Student: How does a binder grip a helical surface that mixes greasy methionines with charged glutamates? That is the problem this DUF2059 domain-containing protein poses for our 75-residue minibinder.

The target: MFKLDNDFLIELGLGDLPEEDKKAMLRHIYETLEMRVGMNLAEQMTDEQQAEFEGYIQRNDETGALQWLETNFPGYKQVVADELEKLKTEVKTAAPQILASSQQPADGQAPAAPQQPAATDAPAPGAPTQSDDQQPQQPAA

The starting binder: EEELEELKEAFKAWKELREELLKKLKEEGDEEDTPEIILAYMIYFFVQLKKSNPELFKEFFKEYQKSLFKYFLIQ

Modelled complex:
């Protein structure tokens, strides 16, 4: 099958999400994939196939259910792969929007935001040299 | 409307089934086959939904096509 983790999110452009948002996003991606694949396959089954498949699950015969799927839907793993690729594309397309929603800085500055001119570094006299209580940001030069 | 409420209940039932399966499979230590087994049970869920409420199944299918990411982003 597949494993969706932090590296997967980085590949999709979501590596900068906060930790909580990464967890929620992974959960939603797994759920969405499972929904799409599950509905796709359930829609393709005939009434007879549905009854047969249900029998395996109702007996808790997970191995039999998987063997049945491979026999009757030999391309089901390709359905999983196809839906995953569609979902990856959707997430990549939405990634800037997703990041903007979770990382709304004061403004969306350019990546290379101008720094303070080094020559006007403040008020810091470099005073870690002294343990005085006059610590504030004095200009030092 | 009543259809929206039924859809919310179906989503809840689906999520509850998924969480129970994850817990069961983790306790049994069958993590390597877990995605396939979860998928099999999720297919079962949708087979059951299609049989018991074919109209809701159609709405479920339409709704997932529209924008599940809009739903995710609003949360």
């Amino acid at each position: 099958m597949f494993k969706l983790d932090n590296d997967f999110l980085i590949e999709l452009g979501l590596g900068d999400l906060p930790e909580e948002d990464k967890k929620a996003m992974l959960r939603h991606i797994y759920e969405t994939l499972e929904m799409r694949v599950g509905m796709n396959l359930a829609e393709q089954m005939t009434d007879e196939q549905q009854a047969e498949f249900e029998g395996y699950i109702q007996r808790n015969d997970e191995t039999g259910a998987l063997q049945w799927l491979e026999t009757n839907f030999p391309g089901y793993k390709q359905v999983v792969a196809d839906e995953l690729e569609k979902l990856k594309t959707e997430v990549k397309t939405a990634a800037p929007q997703i990041l903007a929603s979770s990382q709304q800085p004061a403004d969306g500055q350019a990546p290379a935001a101008p720094q303070q001119p080094a020559a006007t570094d403040a008020p810091a006299p470099g005073a870690p040299t002294q343990s005085d209580d006059q610590q504030p940001q004095q200009p030092a030069a | 409307e009543e259809e929206l409420e039924e859809l919310k209940e179906a989503f809840k039932a689906w999520k509850e089934l998924r969480e129970e399966l994850l817990k069961k499979l983790k306790e049994e230590g069958d993590e390597e086959d877990t995605p396939e087994i979860i998928l099999a049970y999720m297919i079962y869920f949708f087979v059951q939904l299609k049989k018991s409420n074919p109209e809701l199944f159609k709405e479920f299918f339409k709704e997932y096509q529209k924008s599940l990411f809009k739903y995710f982003l609003i949360q």

Tutor: It must cover nonpolar patches without stranding charges. Every structure and outcome here is computed, with no experimental confirmation. Each mutant is compared with the parent sequence, the best design so far, and residues are the binder's unless marked as the target's.

Student: Does the K15R, K50R mutant gain or lose affinity?

Tutor: Neither, by prediction, so the parent stays. R15 keeps the salt bridge to target E31, and R50 still hydrogen-bonds to the backbone of target A42.

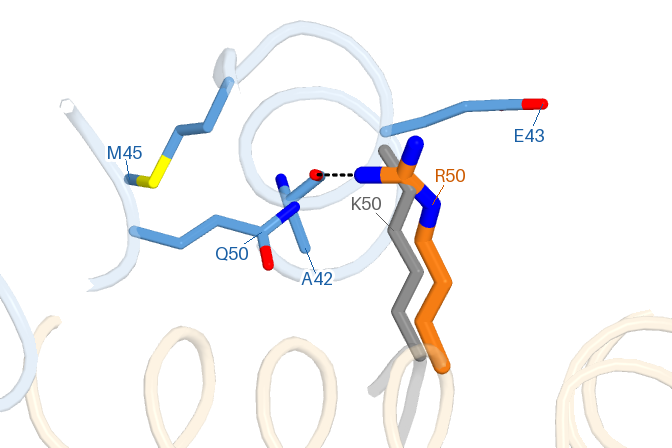
K50R, old side chain gray and new orange, with target A42, E43, M45 and Q50 in blue. Only one of the repeated predictions is pictured each time, with dashes for its possible hydrogen bonds; the discussion ignores those that don't recur across predictions.

Student: Do F46A and Y64S make a weaker binder?

Tutor: A stronger one is predicted, and both carry forward. F46 lies against target M35, G38 and M39, whereas alanine meets only M39. Position 64 trades packing on target M39 for a backbone hydrogen bond to target R36. Less bulk may let the helices settle together.

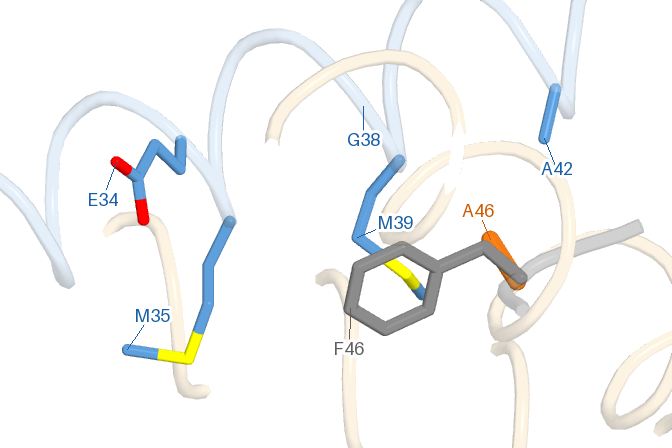
F46A beside target M35, G38 and M39.

Student: How do I37L, Y41L, K51I and L68Y look?

Tutor: Poor; modelled binding deteriorates. Y41's hydrogen bond to target E62 and K51's salt bridge to target E54 disappear, as does packing of position 68 on target T32 and L87. Any of these losses could contribute.

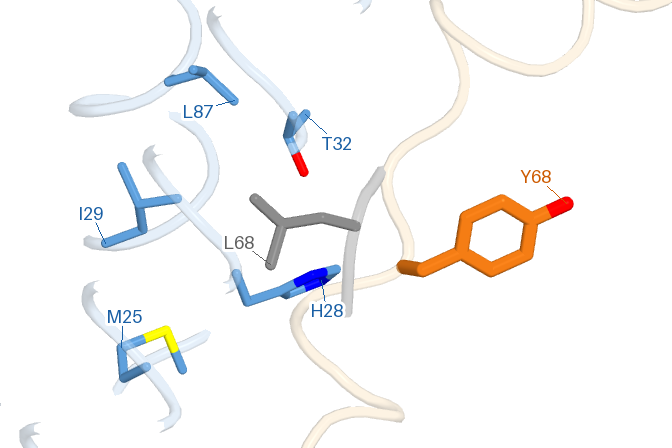
L68Y with target H28, T32 and L87.

Student: Is the E36D, M42P, K50P, F61R mutant a poorer binder?

Tutor: Yes, far poorer in prediction, and the pose shifts. The shorter D36 leaves target M1 and L66, while R61 keeps only target M39. Both prolines fall in helix 2 and probably disrupt its backbone hydrogen bonding.

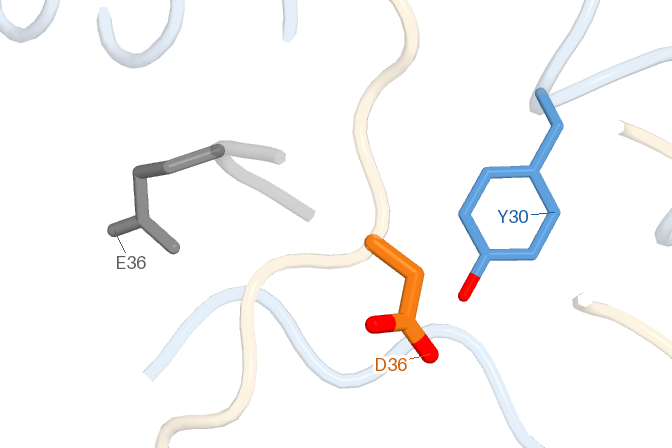
E36D near target Y30, with the old binder laid onto the new pose.

Student: Do A46M and L73D gain or lose affinity?

Tutor: They lose predicted affinity. M46 regains target M35 and G38, but M42 loses target M39 and I43 loses target G38, suggesting that bulk displaces its neighbours. Position 73 only grazes the target either way, though the new charge could matter.

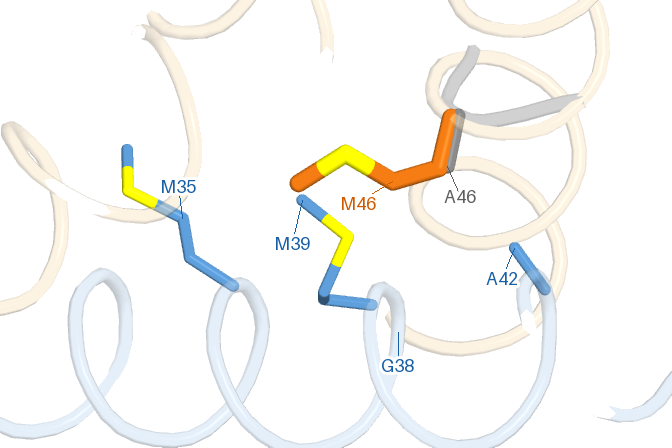
A46M beside target M35, G38 and M39.

Student: Do L68N and F72M weaken binding?

Tutor: No, computed binding is about equivalent, and the parent stays. N68 gives up target T32 and L87, while M72 keeps target M25 and H28. New packing by F69 and L73 may compensate.

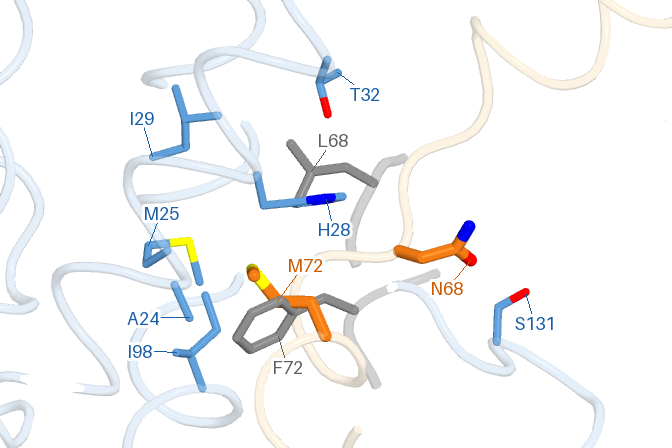
F72M and L68N with target A24, M25, H28 and T32.

Student: How do F11I, F61L and S67P look?

Tutor: Promising: predicted binding improves, making this the parent sequence. I11 retreats from target M35, L61 keeps target M39 and E43 but loses N40, and P67 only brushes the target. K15 replaces R18 in bridging to target E31. These contacts don't readily explain the gain.

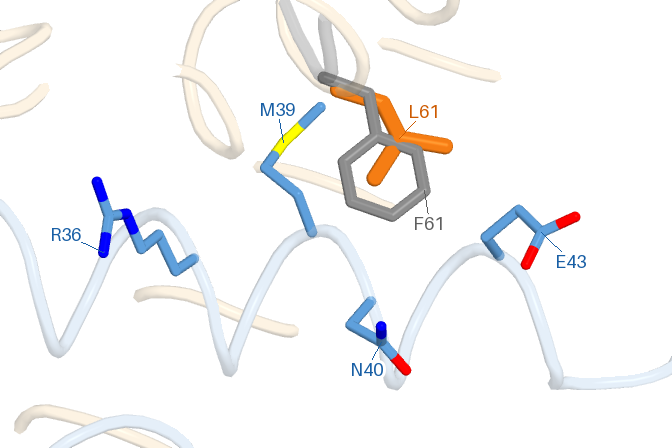
F61L beside target M39, N40 and E43.

Student: Is the D30K, Q65K, K70L, I74M mutant a poorer binder?

Tutor: No, it is predicted to be better, and all four carry forward. Previously idle positions engage: K30 pairs with target E62, L70 meets target H28 and I29, and M74 meets target M25 and H28. Matched charge and nonpolar cover plausibly outweigh position 65's lost hydrogen bond to target R36.

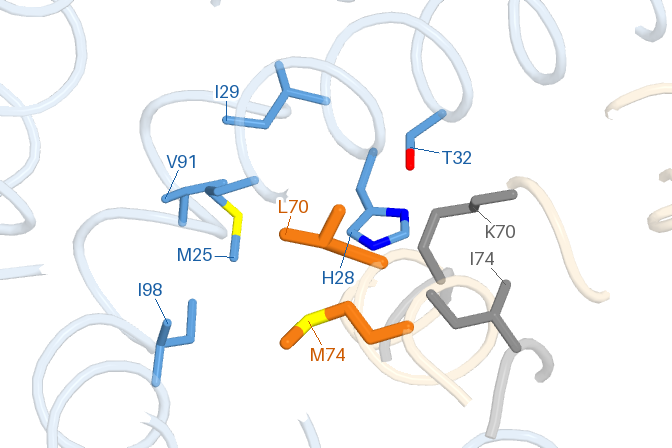
K70L and I74M with target M25, H28 and I29, the old binder laid onto the new pose.

Student: Do I37F, L39Y, Q48L and F57Y gain or lose affinity?

Tutor: They are expected to lose it. F37 adds target L66, Y39 exchanges target Y76 for E34 and V80, and Y57 hydrogen-bonds to target E43. However, salt bridges to target E62 and K77 vanish, perhaps because the larger rings disturb the fit.

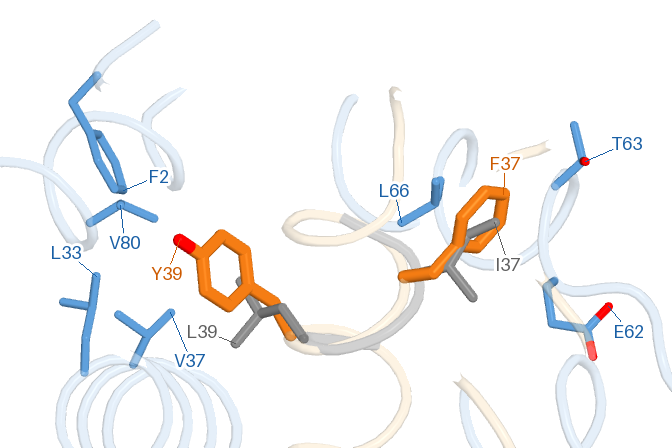
L39Y and I37F with target V37, E62, L66 and V80.

Student: Do E59L and L73V make a weaker binder?

Tutor: Stronger, the prediction says, so both join the parent sequence. Position 73 keeps target T32 and M35 while moving from target E31 to H28, and W14 gains a hydrogen bond to target E34. Valine may fit better, though L59, which has no lasting target contact, could help indirectly.

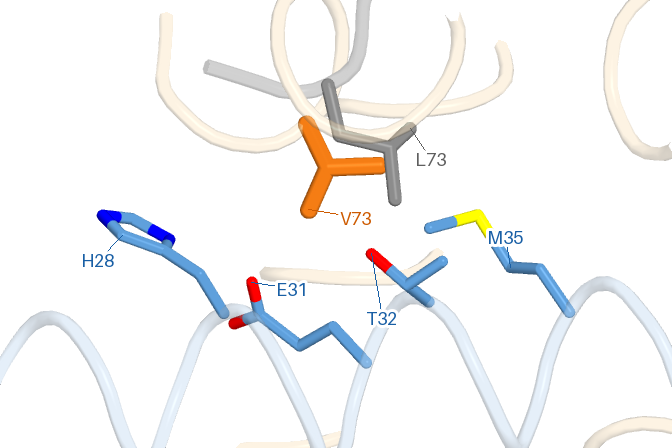
L73V among target H28, E31, T32 and M35.

Student: How do I11F and K24E look?

Tutor: Very poor; modelled binding deteriorates sharply. Either residue at 11 rests on target M35, but E24 forfeits the salt bridge to target E62. Charge reversal near that acid is the likelier cause, although it isn't isolated.

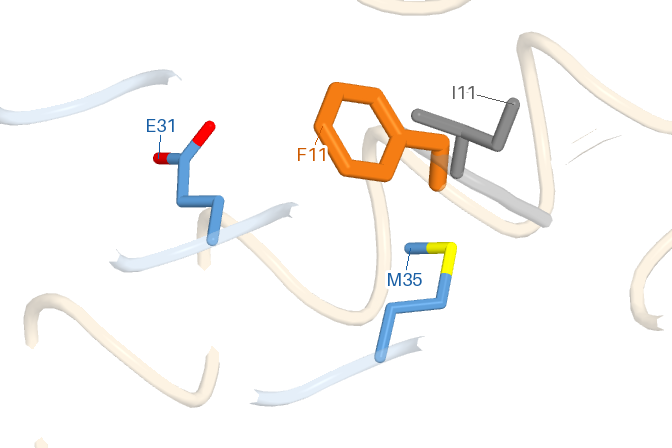
I11F beside target E31 and M35.

Student: Is the E16K, K66G mutant a poorer binder?

Tutor: No, about equivalent in prediction, and neither mutation is kept. Position 16 stays off the interface, and glycine preserves the backbone hydrogen bond to target R36. The pose shifts, with W14 leaving target E34 and L68 reaching target E90 and V91.

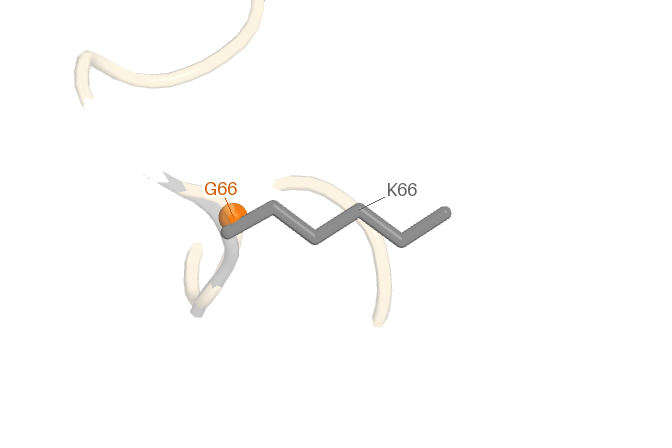
K66G, with no target residue close enough to draw.

Student: Do A40L, F45Y and K66G gain or lose affinity?

Tutor: Computed affinity falls. A40 touches only target F53, whereas leucine also reaches target I57, E62, A65, L66 and L69, and K24's salt bridge to that glutamate breaks. Y45 stays off the interface, so I suspect crowding at 40.

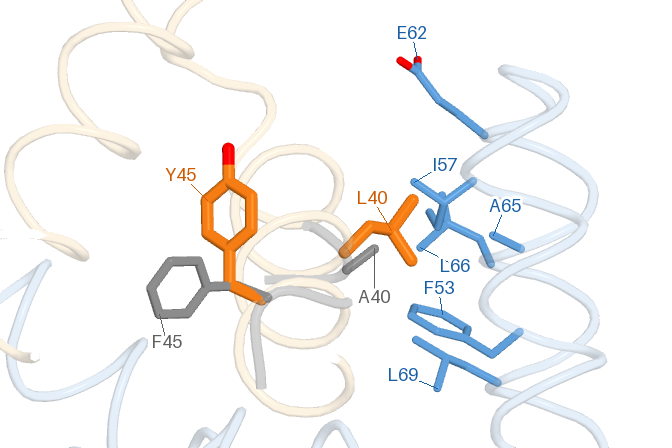
A40L and F45Y with target F53, I57, E62 and L66.

Student: Do K50M and V73I weaken binding?

Tutor: Yes, weaker binding is predicted. M50 settles on target A42 and Q50, which lysine only skims, but I73 loses target T32. That spot may suit valine's smaller size.

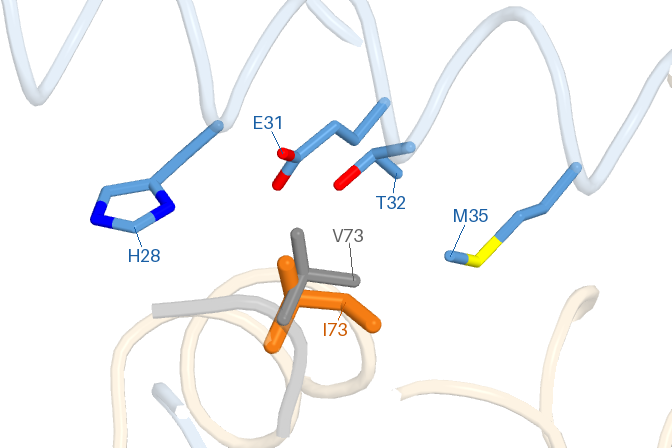
V73I among target H28, T32 and M35.

Student: How do E1Q and K50Y look?

Tutor: Unremarkable, with predicted binding essentially unchanged, so the parent stays. Position 1 has no steady partner, and Y50's packing against target Q50 brings no evident benefit.

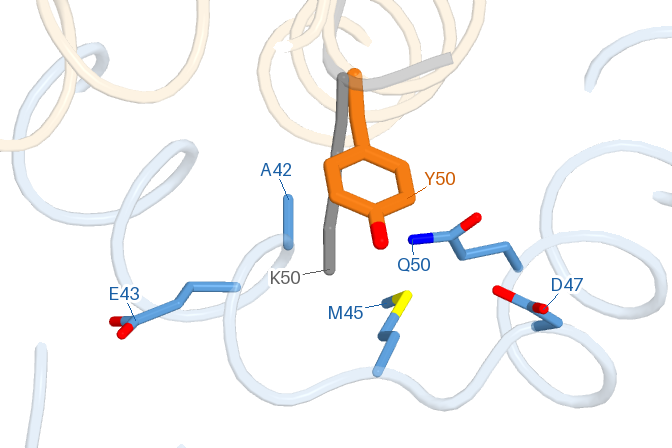
K50Y near target A42, E43 and Q50.

Student: Is the R18A, E36D, L70V mutant a poorer binder?

Tutor: Yes, much poorer by prediction. Alanine removes R18's salt bridge to target E34 and its packing on target E31. D36 loses the hydrogen bond to target M1's backbone, while position 70 stays marginal. Lost reach at 18 and 36 probably matters most.

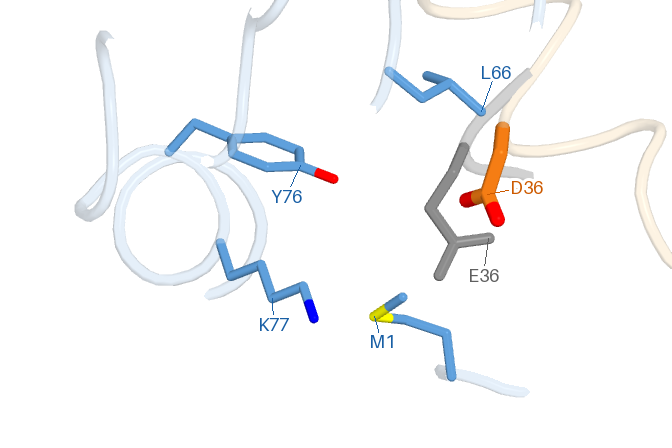
E36D with target M1, L66, Y76 and K77.

Student: Do L68I and V73T gain or lose affinity?

Tutor: They lose modelled affinity. I68 lets go of target P114. T73 hydrogen-bonds to target H28 and T32, but that may not repay stripping water from a hydroxyl where valine offers a methyl.

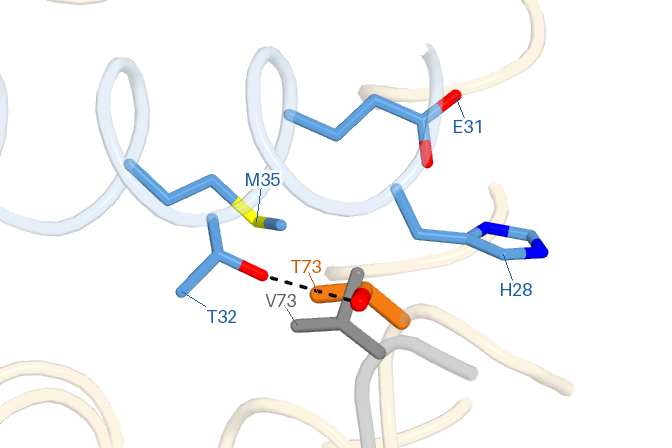
V73T among target H28, T32 and M35.

Student: Which design is best overall?

Tutor: The parent sequence carrying F11I, D30K, F46A, E59L, F61L, Y64S, Q65K, S67P, K70L, L73V and I74M. It is predicted to bind far better than the start, with a confidently modelled interface.

Its sequence: EEELEELKEAIKAWKELREELLKKLKEEGKEEDTPEIILAYMIYFAVQLKKSNPELFKLFLKESKKPLFLYFVMQ

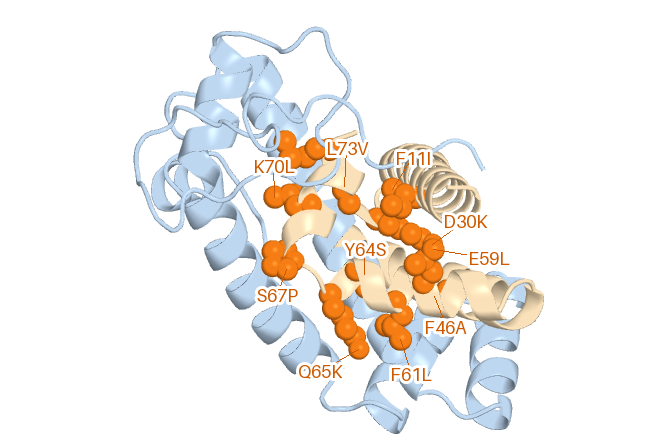
The final complex, target pale blue and binder pale orange, with side chains that differ from the start as orange spheres.

Student: So what does this target want from a binder?

Tutor: The predictions favor a nonpolar core with well-placed charges around it. L39, I43, Y44 and V47 seat helix 2, while W14, M42, F57, F60 and L61 cover the patch around target M35 and M39. Compact side chains appear to suit 40, 46 and 73, with M74 reaching target M25 and H28.

Around that core, they favor R18 facing target E34, K24, K30 and Y41 facing target E62, K51 facing target E54, and glutamate's length at 36. They disfavor an acid at 24, prolines in the middle of helix 2, and extra bulk at 37, 39, 40 or 46. Because the mutations come in groups, each single-position preference remains an inference.